Biochemist: The target is phosphoribosyl-ATP pyrophosphatase from Alphaproteobacteria: MHSFSLDDLAAIISARAQSTASSSYTKSLLEAGPGRAAKKFGEEAVELVIAAVEGKRPEIVSEAADVLYHLLVLLASRGVTLDEALAELERRTSQSGHEEKAARPGAKSAAR

The starting binder is a nanobody, numbered sequentially along its chain: QVQLVETGGGLVQTGGSLRLSCKASGRTFDLVGMGWFRQAPGKERDFVAKIFLPTGKTTYADSVKGRFTISRDNASNMVYLLMNNLKPEDTAVYYCAAVELRIGPERLLERTEYWGQGTQVTVSS

The predicted pose of the binder on its target:
Amino acid sequence: MHSFSLDDLAAIISARAQSTASSSYTKSLLEAGPGRAAKKFGEEAVELVIAAVEGKRPEIVSEAADVLYHLLVLLASRGVTLDEALAELERRTSQSGHEEKAARPGAKSAAR
Amino acid sequence: QVQLVETGGGLVQTGGSLRLSCKASGRTFDLVGMGWFRQAPGKERDFVAKIFLPTGKTTYADSVKGRFTISRDNASNMVYLLMNNLKPEDTAVYYCAAVELRIGPERLLERTEYWGQGTQVTVSS
Repeated sequence: MHSFSLDDLAAIISARAQSTASSSYTKSLLEAGPGRAAKKFGEEAVELVIAAVEGKRPEIVSEAADVLYHLLVLLASRGVTLDEALAELERRTSQSGHEEKAARPGAKSAAR
Repeated sequence: QVQLVETGGGLVQTGGSLRLSCKASGRTFDLVGMGWFRQAPGKERDFVAKIFLPTGKTTYADSVKGRFTISRDNASNMVYLLMNNLKPEDTAVYYCAAVELRIGPERLLERTEYWGQGTQVTVSS
């Protein structure tokens, strides 16, 4: 199996959201509305914080995975895609000019 | 709870073509991937091709790229491997594999692999 990505996870979530199967956990979260998805994300985020403070690597990895899943479900509950979030991060990186030094539009401002 | 059955193996001459089929049955709702692996005598099981079911994205081993094609029938839980321009080095038992990813209310992501029984492909000189 080659590397699993957040794009793969987003695709799984999207497929499960459109499923007609009666036992889809993803679909049940989305049907309950953004409030339920937000509550689950917050709970997982707190569990990750606790795991990180306790320092047990398997628990940190497990809770991090749960956080990533519920983050994407929360975004989907409002029709926001992973790509939109990544595009915003990319925009911030490009505005810093770190990766486009030669053609930096703020060459005058970069002298500050 | 997923069963995989391969068909389509056999004997073929060098340069020939063969199509393998894999039928997935049982609780297939949570499958996220299907693919093909092969094992030649005295060697380890090697990756051949896979398809990511949510998007249809395909991936191939370098040794088969351009000659083999993986495809699926969305309605029937069938995955196919069309093998063109076969070489003696392609001789192996070919296995269908599937990956299930269950997402449950306990927040546990459970990955399970399923394997078929294998079908023999023999490419003669």

Structural biologist: All structures and binding outcomes here are computed predictions, not measurements.

Biochemist: Should the first candidate, P54R in the binder's CDR2, bind worse than the starting design?

Structural biologist: Yes, it is predicted to bind worse. A rigid proline becomes a long, charged arginine, but neither design has a reliable placement on the target, so contacts cannot explain why. The start remains the template, meaning the best design so far.

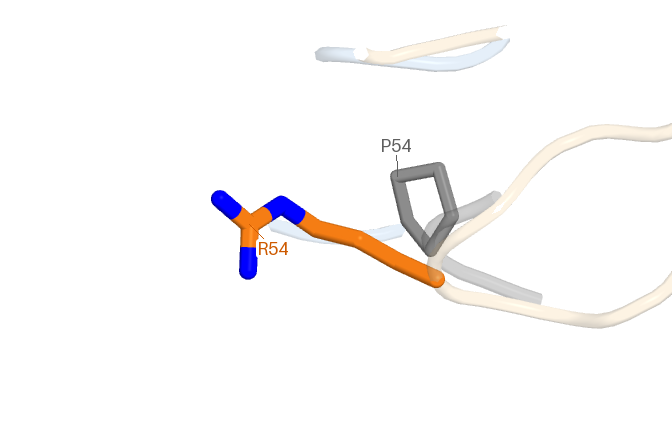
P54R, with the old binder overlaid on the new pose and no target residue near enough to draw; close-ups show old side chains gray, new ones orange and target residues blue. Only one of the repeated predictions is pictured each time, with dashes for its possible hydrogen bonds; some don't hold up in repeat predictions, and the text doesn't count them.

Biochemist: Assume G104V is introduced in CDR3. Is binding predicted to drop?

Structural biologist: Yes, it is. Valine restricts the backbone more than glycine, which might matter in a loop, though the pose remains uncertain.

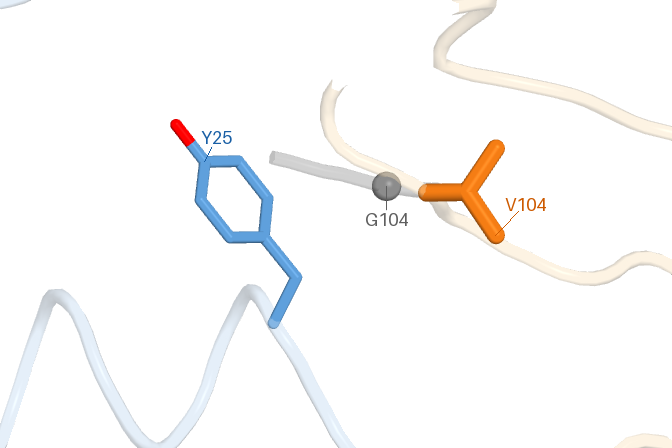
G104V with the target's Tyr25.

Biochemist: Is the nanobody a worse binder after F52N in CDR2?

Structural biologist: Yes, by prediction. An aromatic ring gives way to a small polar amide, with no dependable pose to interpret.

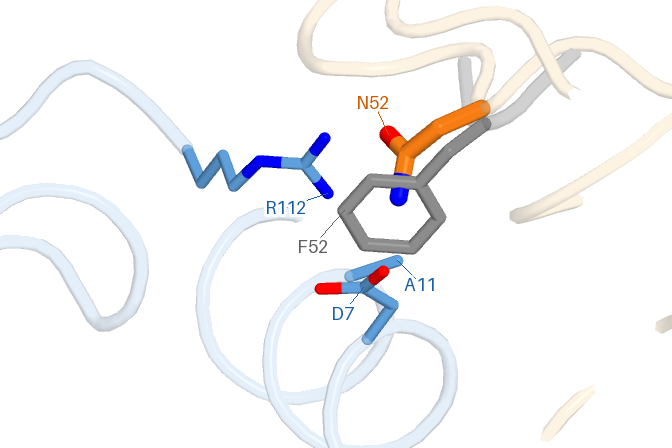
F52N, old binder overlaid on the new pose, with the target's Asp7, Ala11 and Arg112.

Biochemist: Is F52R together with R107Y in CDR3 bad news for binding?

Structural biologist: Yes, the pair is predicted to hurt. CDR2 trades a ring for a charge and CDR3 does the reverse, but their effects cannot be separated, and the placement is still unsettled.

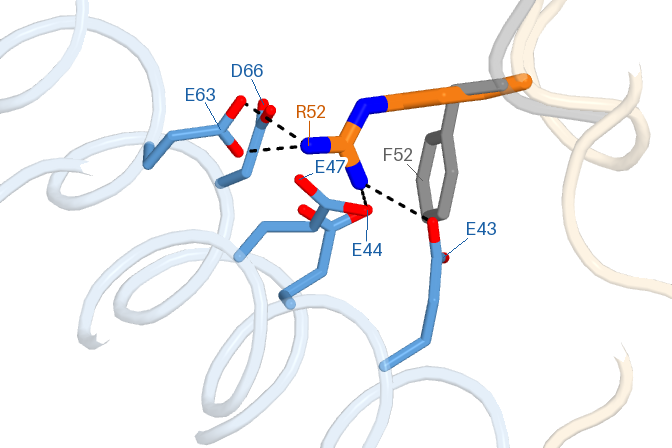
F52R, old binder overlaid on the new pose, with the target's Glu43, Glu44, Glu47, Glu63 and Asp66.

Biochemist: Which way does binding move with I103L and G104Y in CDR3?

Structural biologist: Downward, in the prediction. One side chain changes its branching and its neighbor gains a large ring. Without a trustworthy pose, I cannot blame either.

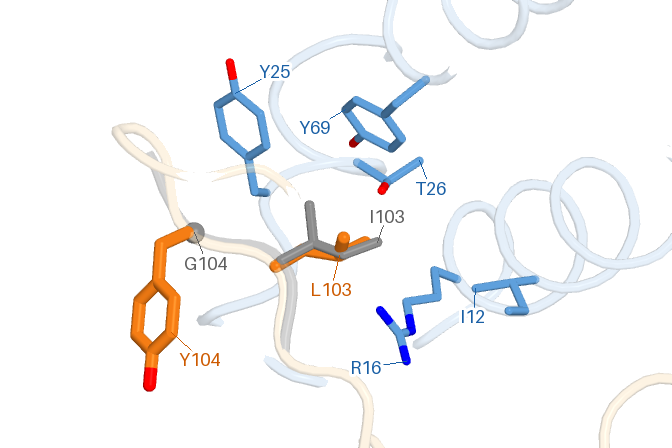
I103L and G104Y with the target's Ile12, Arg16, Tyr25, Thr26 and Tyr69.

Biochemist: Should F52Y with I103V bind worse than the template?

Structural biologist: Yes, that is the prediction. Both mutations are conservative, adding a hydroxyl and removing a methyl, and the pose is too uncertain to explain the loss.

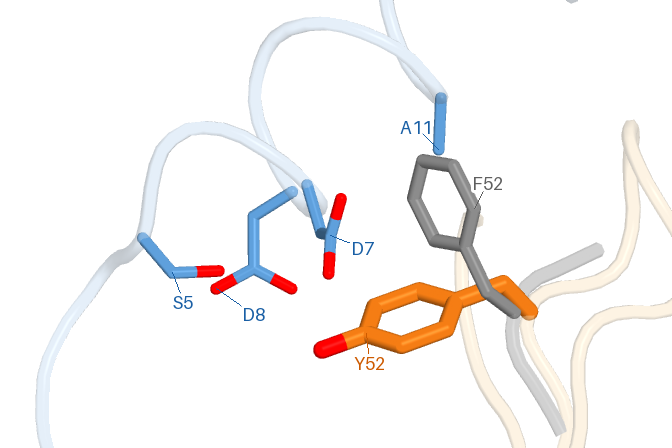
F52Y, old binder overlaid on the new pose, with the target's Ser5, Asp7, Asp8 and Ala11.

Biochemist: Suppose we introduce I103W and R107L. Does predicted binding drop?

Structural biologist: Yes, it drops. CDR3 becomes more hydrophobic, yet no clear binding mode emerges. The template is still the starting design.

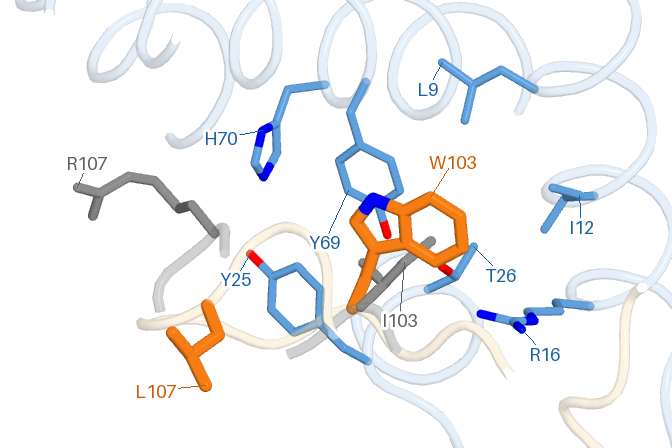
I103W and R107L with the target's Leu9, Ile12, Arg16, Tyr25, Thr26, Tyr69 and His70.

Biochemist: Is it a worse binder after L109F in CDR3?

Structural biologist: No, it is predicted to bind better. Where the template has no reliable pose, this candidate has one, with Phe109 resting against the target's Leu9. The broader ring may help CDR3 settle on a nonpolar surface. This becomes the template.

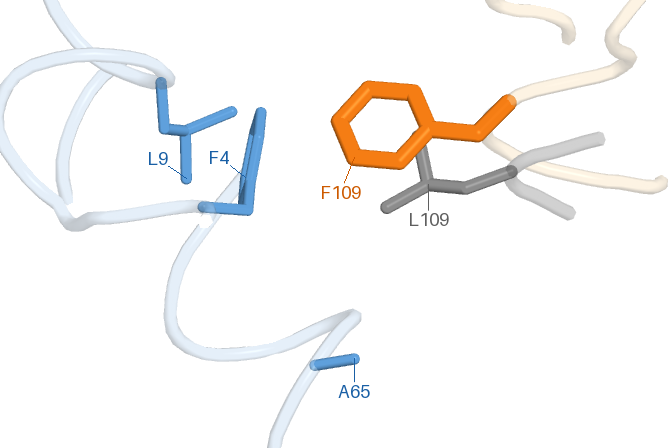
L109F with the target's Phe4, Leu9 and Ala65.

Biochemist: Is L108Y, next door, bad news?

Structural biologist: Yes, predicted binding weakens. The binder's Leu108 nestles among the target's Tyr25, Asp66, Tyr69 and His70, whereas tyrosine holds no lasting contact, perhaps being too large. The binder's Arg107 gains a salt bridge to the target's Glu44, apparently without compensating.

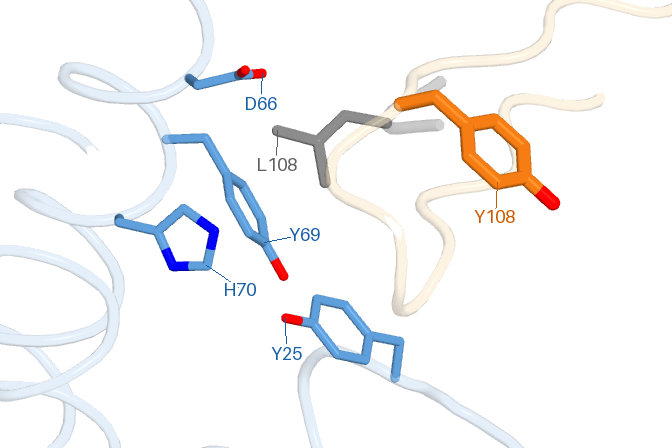
L108Y with the target's Tyr25, Asp66, Tyr69 and His70.

Biochemist: What direction does binding take with K57R in CDR2?

Structural biologist: Upward, by prediction. Lys57 has no consistent partner, while arginine lies against the target's His2, hydrogen-bonds to it and forms a salt bridge with Asp8. The charge is unchanged, so the guanidinium's reach and extra hydrogen-bond donors probably help. The template now carries L109F and K57R.

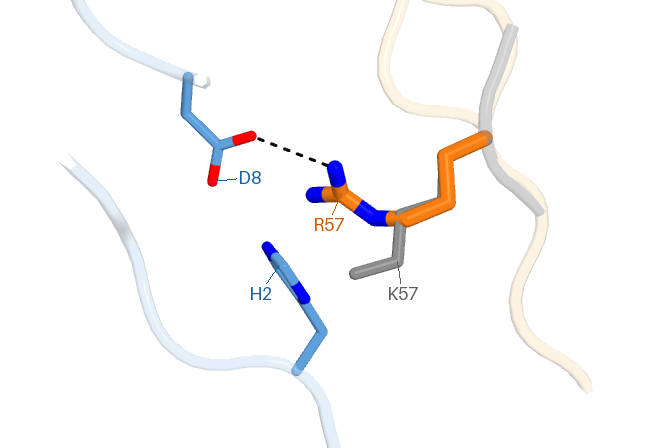
K57R with the target's His2 and Asp8.

Biochemist: Should F29N in CDR1 bind worse than that template?

Structural biologist: No, it should bind about the same. Both side chains touch Ala21 in a target loop, suggesting that this contact needs no ring. The template keeps Phe29.

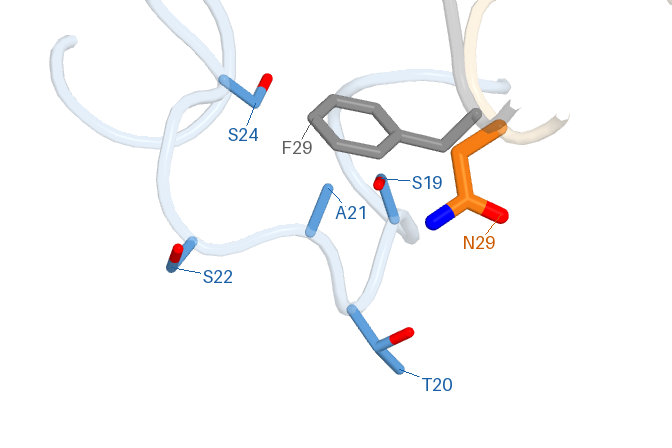
F29N with the target's Ser19, Thr20, Ala21, Ser22 and Ser24.

Biochemist: Assume P105L in CDR3. Is binding predicted to fall?

Structural biologist: No, it is predicted to stay about level. Leucine gives up proline's contact with the target's Tyr25, but the binder's Ile103 picks up that ring, which may offset the loss. Pro105 stays.

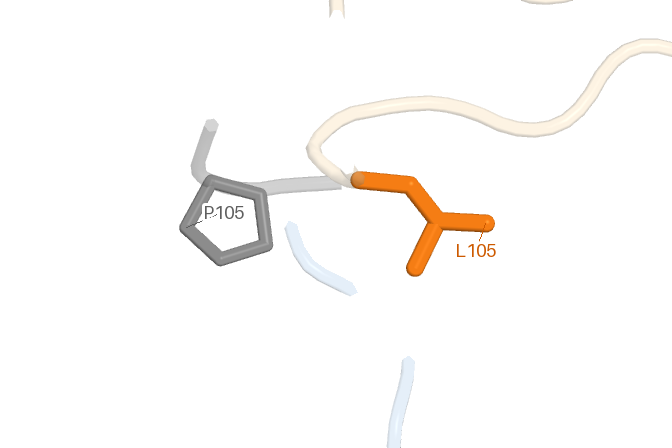
P105L, old binder overlaid on the new pose, with no target residue near enough to draw.

Biochemist: Is it a worse binder after I103Y?

Structural biologist: Yes, far worse in the prediction. Ile103 sits against the target's Tyr69. Tyrosine touches both Tyr69 and Tyr25, and the binder's Phe29 gains the target's Ser24, but the binder's Leu108 loses Tyr25. The larger ring may crowd Leu108 out of a better arrangement.

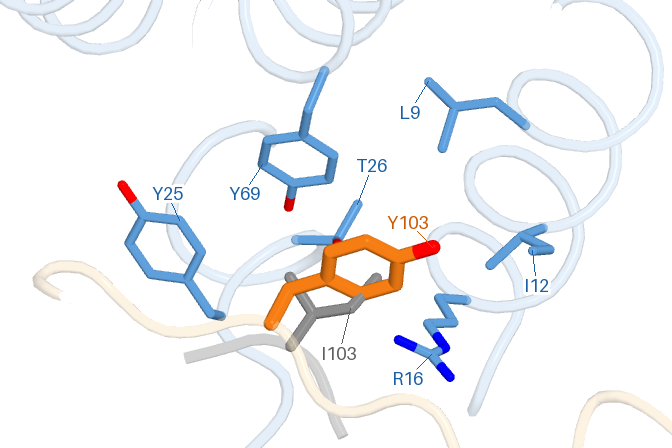
I103Y with the target's Leu9, Ile12, Arg16, Tyr25, Thr26 and Tyr69.

Biochemist: Is G104Y on its own bad news?

Structural biologist: Yes, it is predicted to weaken binding. Glycine and tyrosine both just graze the target's Tyr25. Elsewhere, the binder's Arg107 gains salt bridges to the target's Glu63 and Asp66, while Leu108 comes away from Tyr25, Asp66 and Tyr69. Since valine also fares worse here, the loop may need glycine's flexibility or small size.

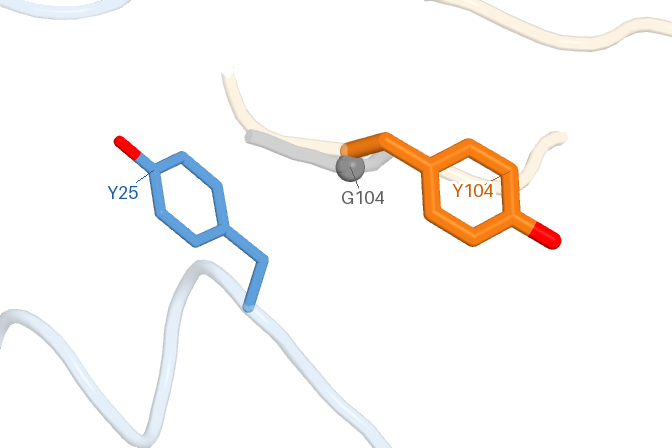
G104Y with the target's Tyr25.

Biochemist: Which way does binding go with L108Y, now that Arg57 is present?

Structural biologist: Downward again, as modelled. Tyrosine loses all of leucine's contacts, and neighboring Phe109 leaves the target's Leu9. The binder's Phe29 gains the target's Arg16 and Ser19, but that seems a poor exchange.

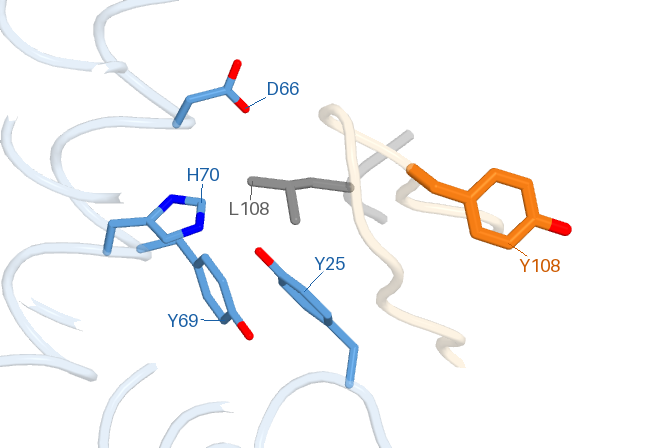
L108Y with the target's Tyr25, Asp66, Tyr69 and His70.

Biochemist: Should G33Y in CDR1, together with R107P, bind worse than the template?

Structural biologist: No, it is predicted to bind far better. Neither position holds a steady target contact before or after, and the binder's Phe109 loses the target's Leu9, so contacts do not explain the gain. Tyrosine might support the loops, or proline might stiffen CDR3, but neither is tested alone. Both enter the template.

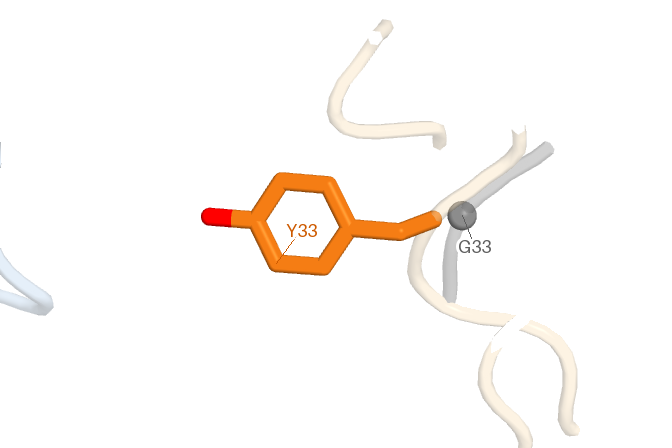
G33Y, with no target residue near enough to draw.

Biochemist: Suppose F52L is introduced. Does predicted binding drop?

Structural biologist: Yes, it drops. Phe52 covers Asp8 and Ile12 on a target helix, while leucine reaches only Asp8. The lost hydrophobic contact is a likely cause, and the template keeps Phe52.

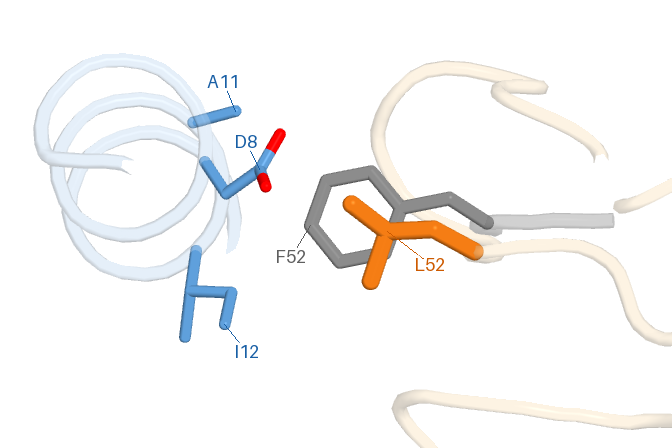
F52L with the target's Asp8, Ala11 and Ile12.

Biochemist: Which design is best overall?

Structural biologist: The one carrying G33Y, K57R, R107P and L109F. It is predicted to bind far better than the start, with a confidently modelled interface: QVQLVETGGGLVQTGGSLRLSCKASGRTFDLVYMGWFRQAPGKERDFVAKIFLPTGRTTYADSVKGRFTISRDNASNMVYLLMNNLKPEDTAVYYCAAVELRIGPEPLFERTEYWGQGTQVTVSS

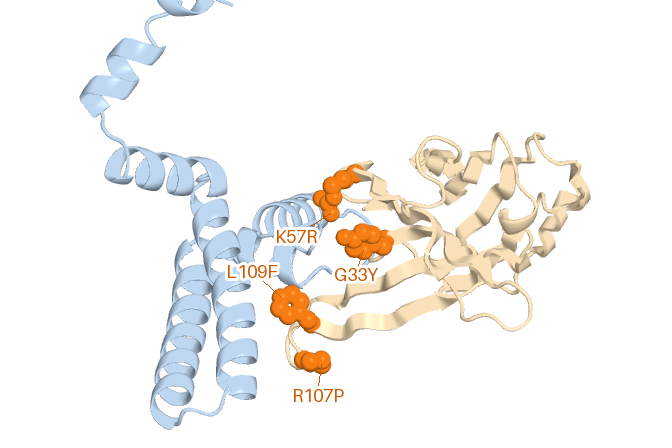
The final complex, with the target pale blue, the binder pale orange and side chains that differ from the start as orange spheres.

Biochemist: What does this target want from a binder?

Structural biologist: The predictions favor nonpolar packing on a mostly helical surface, supported by salt bridges. In CDR3, they favor compact aliphatic side chains at Ile103, against the target's Tyr69, and at Leu108, against Tyr25, Asp66 and Tyr69. Phe109 adds a ring, which also meets Tyr69 in the final model.

In CDR2, they favor Phe52 over the target's Asp8 and Ile12, Pro54 against Ala11 and Ile12, and arginine at 57 paired with Asp8. The binder's Val32 also touches Ile12, Asp30 forms a salt bridge with the target's Arg16, and both Asp30 and Leu101 make backbone hydrogen bonds to that arginine, though no candidate tests these three positions.

Tyr33 and Pro107 are favored as a pair, while positions 29 and 105 tolerate the substitutions tried. The predictions argue against tyrosine at 103 or 108, a larger residue at 104 and a smaller one at 52. Above all, they disfavor new contacts that come at the cost of Leu108's place among the target's tyrosines.